Substitutions in a nanobody against a tetratricopeptide repeat protein

The target is a tetratricopeptide repeat-containing protein from Micromonospora haikouensis.

Target sequence: MYLNRTLRLVPTTKVRDRATYVIRRASAQAQLGEADHAASLLAEAIPLIREAPSERNLRRVVRARQRLPFTKIDPRARALDAQLATLGA

Starting nanobody, numbered sequentially along the chain: QVQLVESGGGLVQAGGSLRLSCAASGSISSDDSMGWYRQAPGKERELVAAIYLSLLTIYADSVKGRFTISRDNAKNTVYLQMNSLKPEDTAVYYCNFINSRGSGGDTAESYYWGKGTPVTVSS

A model of the two together, with the target as the first chain:
């Protein structure tokens, strides 16, 4: 008997799969030369990784970041790297 | 190709310390990622600590404040300083190297593992 049901949180596996999808899109955009779009997608993936931690997705976002053509001093790289650092302890 | 040589494991009393080393050789970049995993009998291999892109350091919650990962880029060596050891830290510790520039994404060819160094913490 379920008279009162709270809304269920989105399952962790769905959030983890969403993060995987977004990261893979970012990599594809980077390969097409769409660097700003790729960076935006990686920024969207970071909160998903934080919500559903996955060592594999952490490795994926790191590798996708490496494919971006920005130098470390580029403001876009600095902004993204600051966000990535929030995934650490 | 990458080769990993681990050292520093052994038997230690609870409350003691050990320092693990993992020297990497081969096609290595300072931006490549290195880390430590462990596997206790009957358990899955789990991440202990990693340094990604010389930028991001991750620790498992169970080791935060007790373990410190560091990297010497001149020697291509990653270290795990383990302090305040507990019996539940008993495991085989594996060095891991992640080739961030490998093609094909998340394949086995993108990951290299050491042979493991056993650590036993007695009470």
């Amino acid at each position: 008997m379920y008279l009162n049901r709270t809304l269920r949180l989105v399952p962790t596996t769905k959030v983890r799969d969403r993060a995987t999808y977004v990261i893979r899109r970012a990599s594809a955009q980077a390969q097409l030369g769409e660097a700003d779009h790729a960076a935006s997608l990686l920024a969207e993936a970071i909160p998903l990784i934080r919500e559903a931690p996955s060592e594999r997705n952490l490795r994926r976002v790191v590798r996708a970041r490496q494919r971006l053509p920005f130098t470390k001093i580029d403001p876009r790289a600095r902004a993204l790297d600051a966000q990535l650092a929030t995934l650490g302890a | 190709q990458v080769q990993l040589v681990e050292s520093g494991g052994g038997l230690v009393q609870a409350g003691g310390s050990l320092r693990l080393s993992c020297a990497a050789s081969g096609s290595i970049s300072s931006d490549d990622s290195m880390g430590w995993y462990r596997q206790a009998p009957g358990k899955e291999r789990e991440l202990v600590a990693a340094i990604y892109l010389s930028l991001l350091t991750i620790y498992a919650d169970s080791v935060k404040g007790r373990f410190t990962i560091s990297r010497d880029n001149a020697k291509n060596t990653v270290y795990l300083q383990m302090n305040s050891l507990k019996p539940e830290d008993t495991a085989v510790y594996y060095c891991n190297f992640i080739n961030s520039r490998g093609s094909g994404g998340d394949t086995a060819e993108s990951y290299y593992w050491g042979k493991g160094t056993p650590v036993t913490v007695s009470s």

Nothing here is measured in a lab: the structures and the outcomes are all computed predictions.

1. L56P, in the binder's CDR2, is expected to hurt. In the starting design, L56 rests against target A85 and L87, while the mutant cannot be placed on the target with confidence. Proline probably gives up some of that hydrophobic contact and may also distort the loop's backbone.

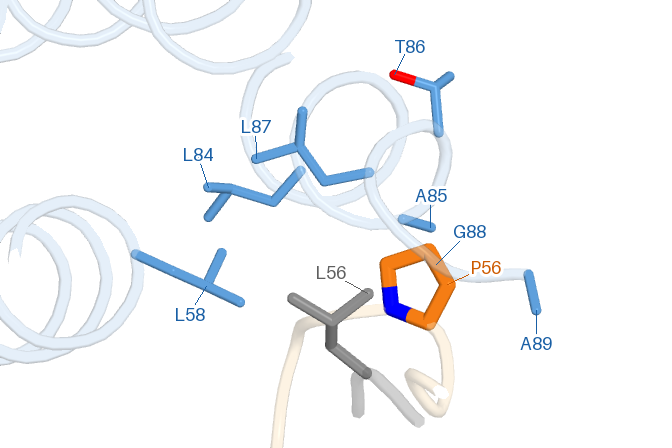
L56P laid onto the earlier pose, with the old side chain gray, the new one orange, and target residues including A85 and L87 blue. Each close-up shows one of several predicted models, with close polar atoms joined by dashes; the discussion ignores those that don't recur across predictions.

2. L53R, also in CDR2, is expected to give a weaker binder. The leucine lies against target V62, and with arginine no reliable binding mode emerges. A long, positively charged side chain may be hard to accommodate this near target R65 and K72.

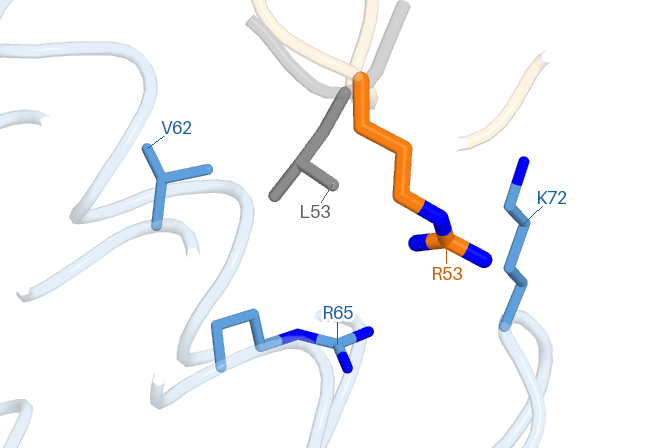
L53R laid onto the earlier pose, with target V62, R65 and K72.

3. Y59D, in CDR2, is expected to make little difference. The tyrosine has no consistent contact with the target, and the aspartate only grazes target G88, which suggests a peripheral position. Binder T107 gains a contact with target R63, but the starting design remains the running best.

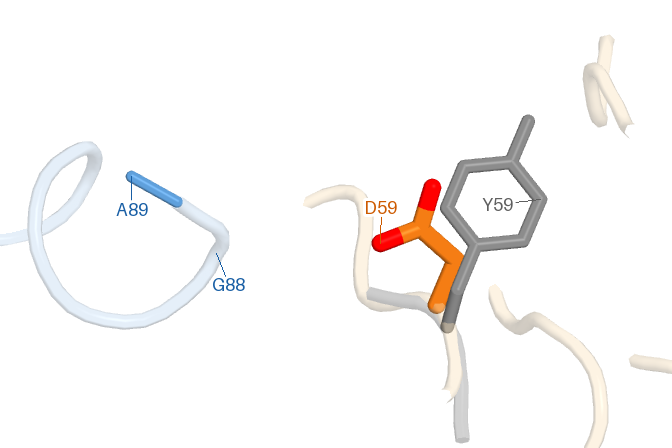
Y59D beside target G88 and A89.

4. With Y111E, in CDR3, predicted binding is about unchanged. The tyrosine lies against target R59 and hydrogen bonds to it. Glutamate keeps the packing and forms salt bridges with target R59 and R63, while the pose shifts and binder L53 meets target R65. The new charge pairing seems only to replace what the tyrosine supplies, and the substitution is not kept.

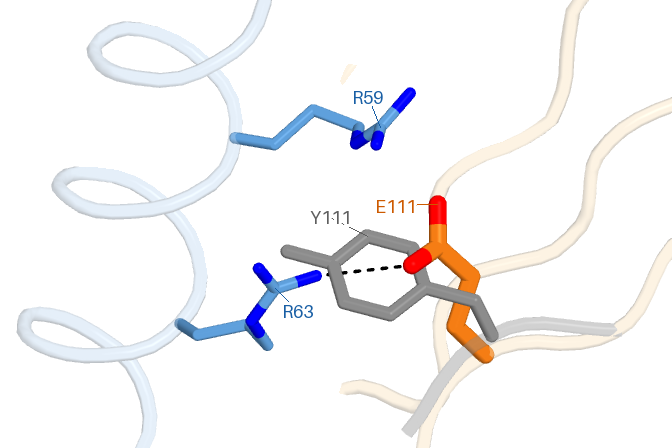
Y111E with target R59 and R63, the old binder laid onto the new pose.

5. The CDR2 mutant I58F is expected to be a weaker binder. Binder I58 makes a hydrophobic contact with target L58, whereas the mutant's placement is uncertain. Phenylalanine is hydrophobic too, so the likelier problem is shape: a broad, rigid ring may fit this spot poorly.

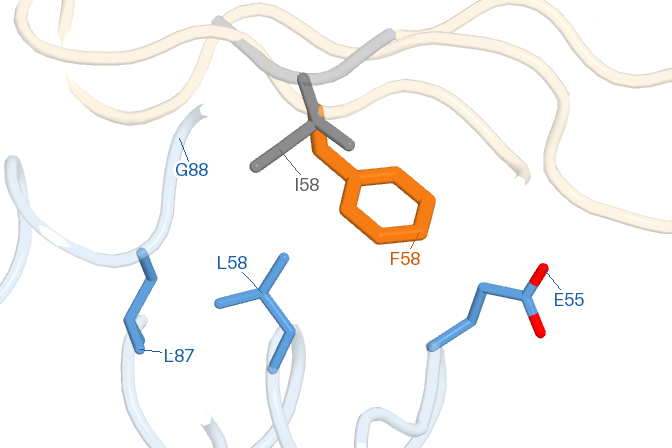
I58F with target E55, L58, L87 and G88.

6. L55N, in CDR2, is expected to hurt. The leucine has no persistent partner on the target in the starting design, and the asparagine mutant yields no dependable complex. The contacts do not explain why a polar side chain fares worse here.

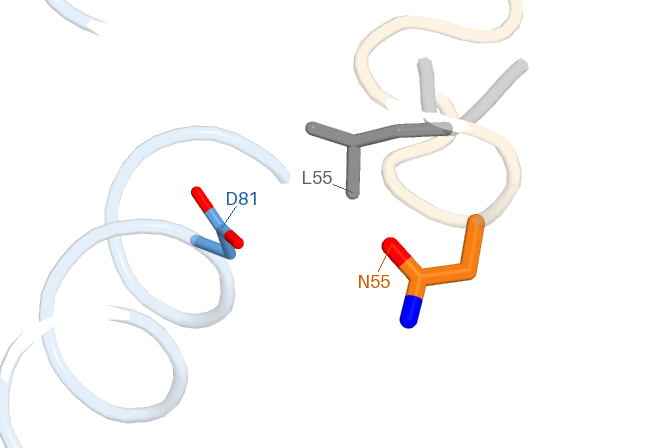
L55N shown with target D81.

7. S100T, in CDR3, is expected to weaken binding. The serine just brushes target R63 and Q66, and with threonine the binding mode is unclear. Such light contacts explain little, though the added methyl group could crowd the loop or alter its preferred shape.

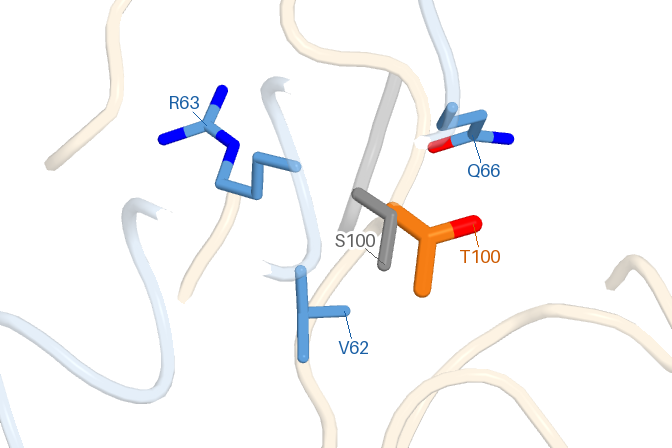
S100T laid onto the earlier pose, with target V62, R63 and Q66.

8. T107V, in CDR3, is expected to help. The threonine makes no lasting target contact, but valine settles against target R63. Exchanging a hydroxyl for a methyl keeps the size and branching, and probably suits the nonpolar stretch of the arginine side chain. This mutant becomes the running best, and T107V is carried forward.

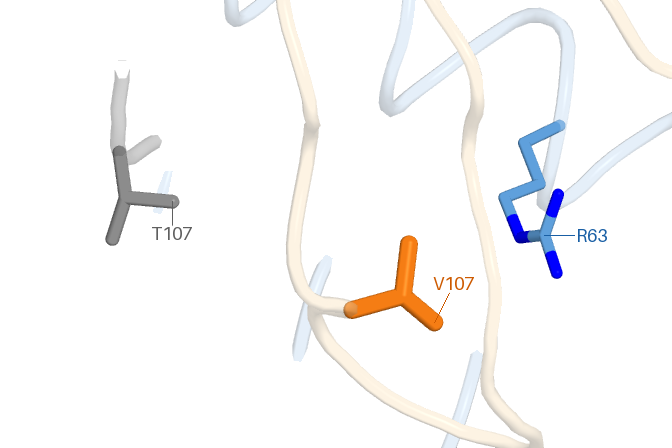
T107V with target R63, the old binder laid onto the new pose.

9. E109D, in CDR3, is expected to hurt badly. In the running best, E109 forms salt bridges with target R56 and R59; the mutant has no trustworthy placement. Aspartate keeps the charge but is one methylene shorter, which suggests that the carboxylate needs glutamate's reach to meet these arginines.

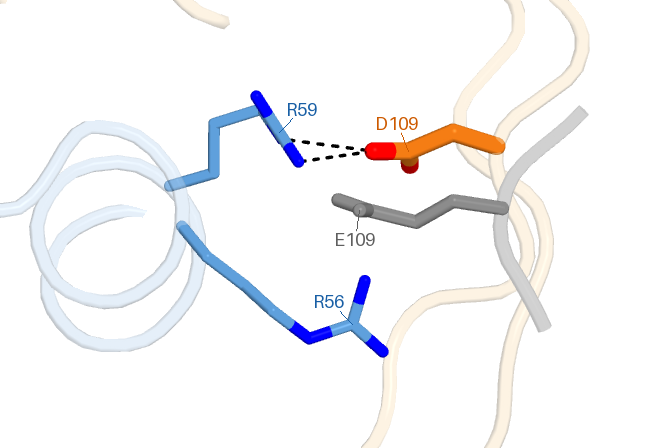
E109D with target R56 and R59.

10. Y52R, in CDR2, is expected to give a much weaker binder. The tyrosine hydrogen bonds to target E55 and lies against target L58 and R59. With arginine, the prediction settles on no clear complex. Although arginine could in principle pair with E55, it lacks the aromatic ring and may be repelled by R59.

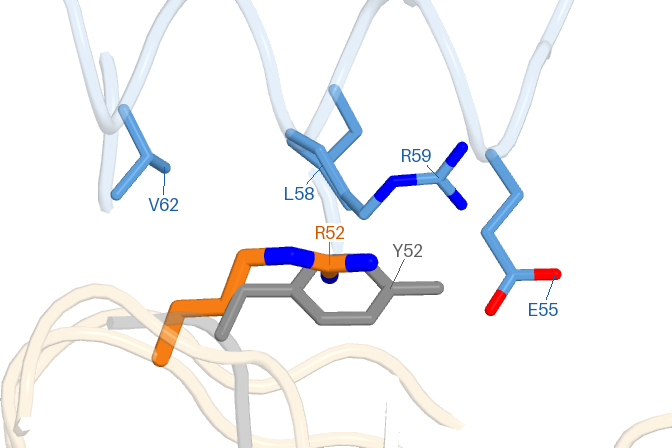
Y52R among target E55, L58, R59 and V62.

11. The CDR3 substitution D106T is expected to hurt a great deal. The aspartate sits against target R24 and forms salt bridges with target R24 and R60, while the mutant's position on the target is unresolved. Neutral threonine cannot make those bridges, which is the likely cost.

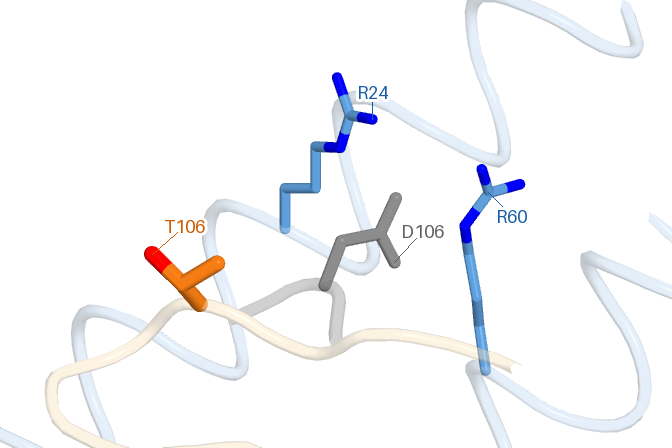
D106T laid onto the earlier pose, with target R24 and R60.

12. With I98R, in CDR3, the nanobody is expected to be a far weaker binder. The isoleucine presses against target R59, and the mutant cannot be reliably positioned. Replacing a compact nonpolar neighbor of R59 with another arginine plausibly brings both crowding and charge repulsion.

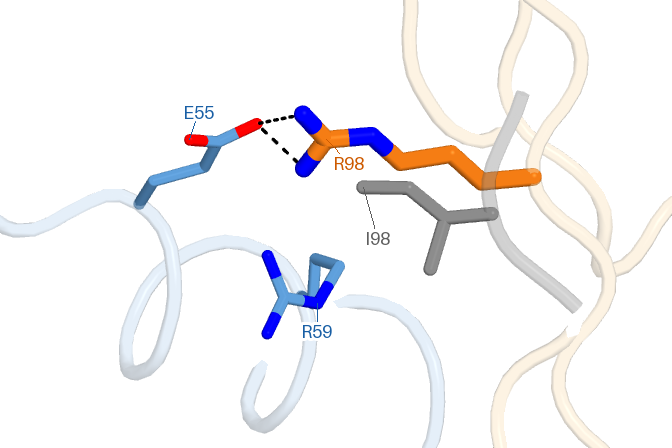
I98R with target E55 and R59.

13. D106K, in CDR3, is expected to hurt severely. Lysine puts a positive charge where the aspartate pairs with target R24 and R60, and no convincing complex results. Repulsion may contribute, but neutral threonine also does very poorly, so losing the carboxylate is the simpler explanation for both.

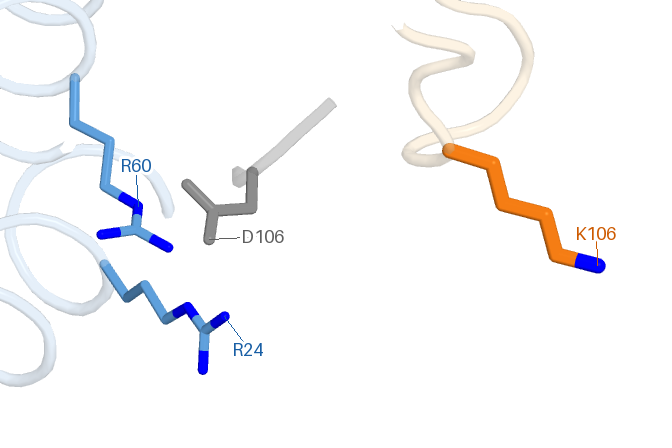
D106K laid onto the earlier pose, with target R24 and R60.

14. I98E, in CDR3, is expected to weaken binding sharply. Glutamate might seem a natural partner for target R59, which the isoleucine touches, yet the mutant has no well-defined binding mode. Since both charges do badly here, the position probably needs nonpolar packing and tolerates a partly buried charge poorly.

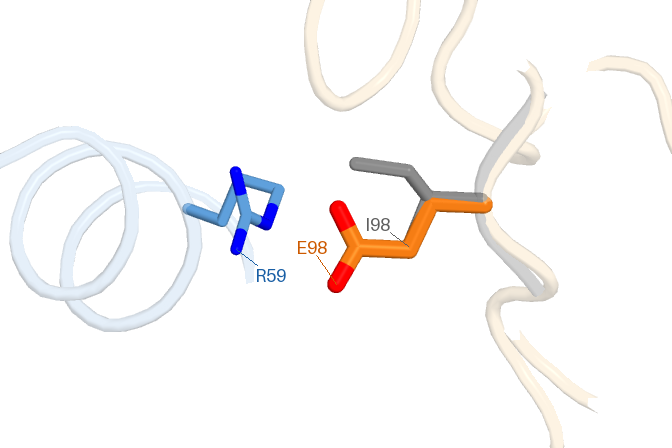
I98E laid onto the earlier pose, with target R59.

15. The CDR2 mutant Y52V is expected to be a much weaker binder, and its placement is uncertain. Valine cannot reproduce the tyrosine's hydrogen bond to target E55 and is probably too short to cover target L58 and R59. Together with Y52R, this suggests that neither length nor hydrophobicity alone replaces a ring bearing a hydroxyl.

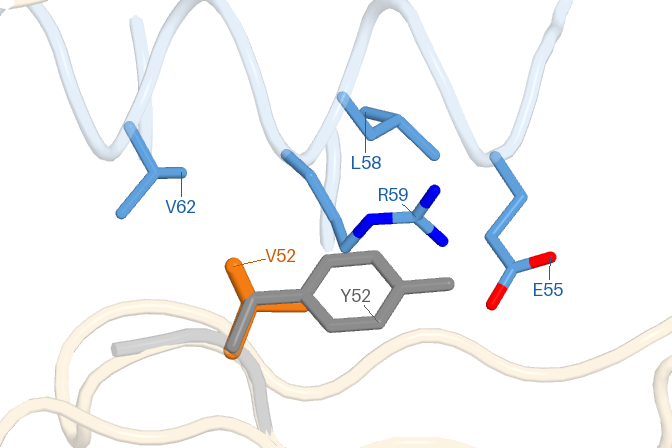
Y52V among target E55, L58, R59 and V62.

16. G102Y, in CDR3, is expected to hurt greatly. The glycine only skims target R67, and with tyrosine no dependable arrangement appears. That faint contact hardly accounts for so large an effect. There may be no room for a ring, or the loop may need a backbone conformation that favors glycine.

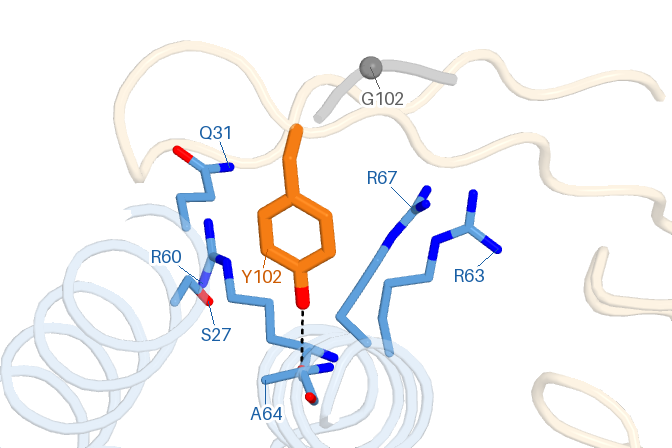
G102Y with target S27, Q31, R60, R63, A64 and R67.

17. L53G, in CDR2, is expected to help greatly. The leucine lies against target V62 and R63, with a backbone hydrogen bond to target Q66, whereas glycine has only slight contact with V62 and Q66. The gains come elsewhere: binder D31 now rests against Q66 and makes a backbone hydrogen bond to it, and binder Y52 reaches V62. Removing the side chain may let neighboring residues seat better, which also fits the poor result with bulky arginine. The running best now carries T107V and L53G.

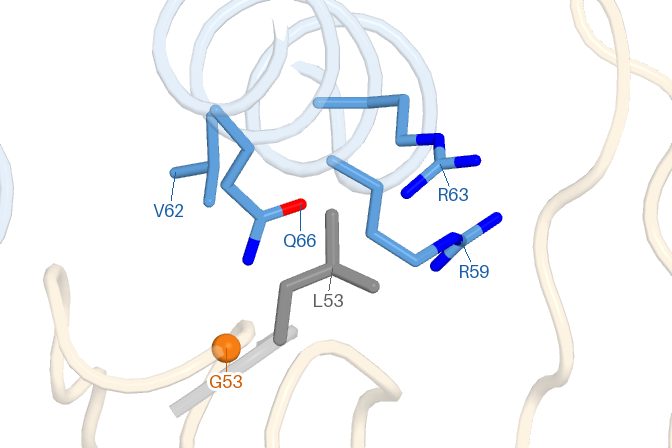
L53G with target R59, V62, R63 and Q66.

18. I58R, in CDR2, is expected to give a stronger binder. Arginine preserves the isoleucine's contact with target L58 and adds a hydrogen bond to the backbone of target L87. Its flexible stem and polar tip may fit where phenylalanine's ring does not. Elsewhere, binder S30 takes over the backbone hydrogen bond to target Q66 from binder D31, which moves its packing from Q66 to target R63 and forms a salt bridge there. Binder Y37 loses its hydrogen bond to target E55. I58R joins the running best.

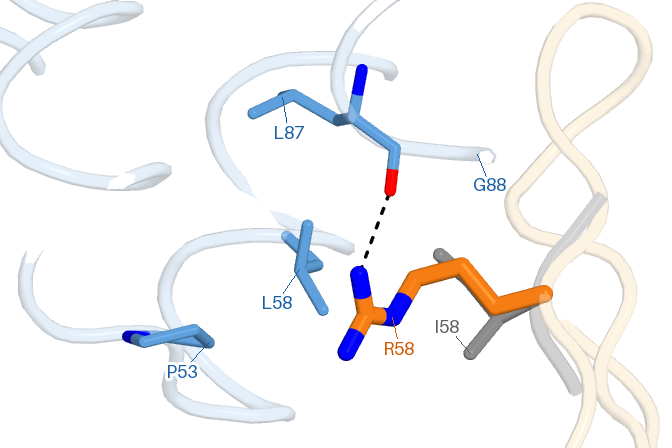
I58R with target P53, L58, L87 and G88.

19. D31Y, in CDR1, is expected to hurt. The aspartate lies against target R63, forms salt bridges with target R63 and R67, and hydrogen bonds to target Q66. Tyrosine touches the same residues but makes none of those polar bonds, and its packing apparently does not compensate. The running best keeps D31.

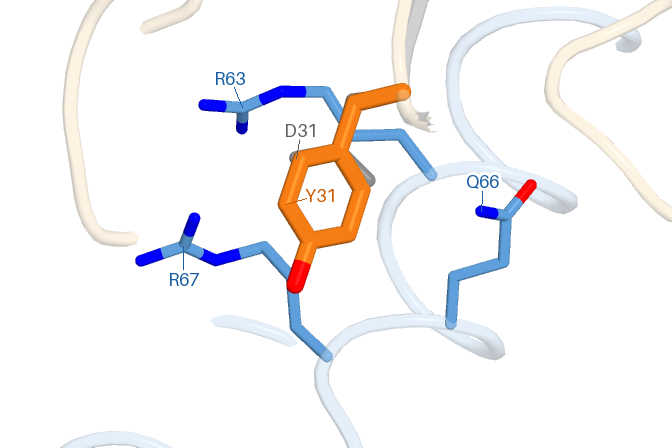
D31Y with target R63, Q66 and R67.

The best design overall carries L53G, I58R and T107V. Its interface is predicted with confidence, and it is expected to be a much stronger binder than the starting nanobody.

Final sequence: QVQLVESGGGLVQAGGSLRLSCAASGSISSDDSMGWYRQAPGKERELVAAIYGSLLTRYADSVKGRFTISRDNAKNTVYLQMNSLKPEDTAVYYCNFINSRGSGGDVAESYYWGKGTPVTVSS

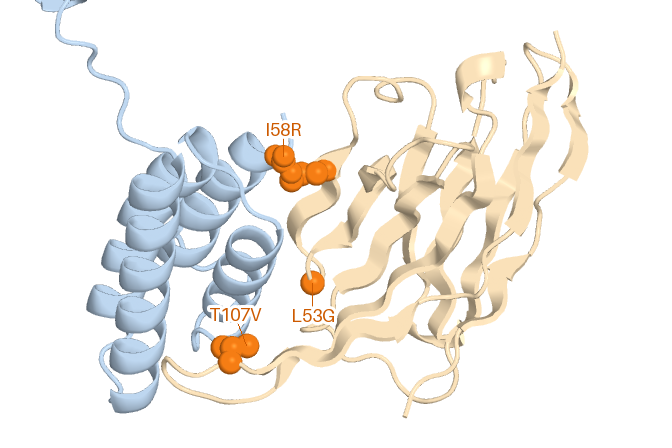
The whole final complex, with the target pale blue, the binder pale orange, and the side chains that differ from the start as orange spheres.

On this arginine-rich target surface, the predictions favor well-placed acidic side chains. Binder D31 pairs with target R63 and R67, and binder E109 pairs with target R59, apparently needing its full length. Aspartate is also favored at binder position 106, although its salt bridges with target R24 and R60 come from an intermediate design and are not among the final contacts. Adding acid is no general remedy: glutamate is about neutral at binder position 111 and very harmful at 98.

The predictions also favor nonpolar packing along those arginines, with binder I98 against target R59 and binder V107 against target R63. In CDR2, they favor tyrosine at 52 to span target E55, L58, R59 and V62, and leucines at 55 and 56, both of which meet target V62 in the final design. Glycine does best of the residues tried at binder position 53, as does arginine at 58, where it can reach the target's backbone.

The predictions disfavor positive charge at binder positions 52, 53, 98 and 106, and aromatic rings at 31, 58 and 102. They also argue against shortening binder Y52 or E109, and against asparagine at 55, proline at 56 or threonine at 100.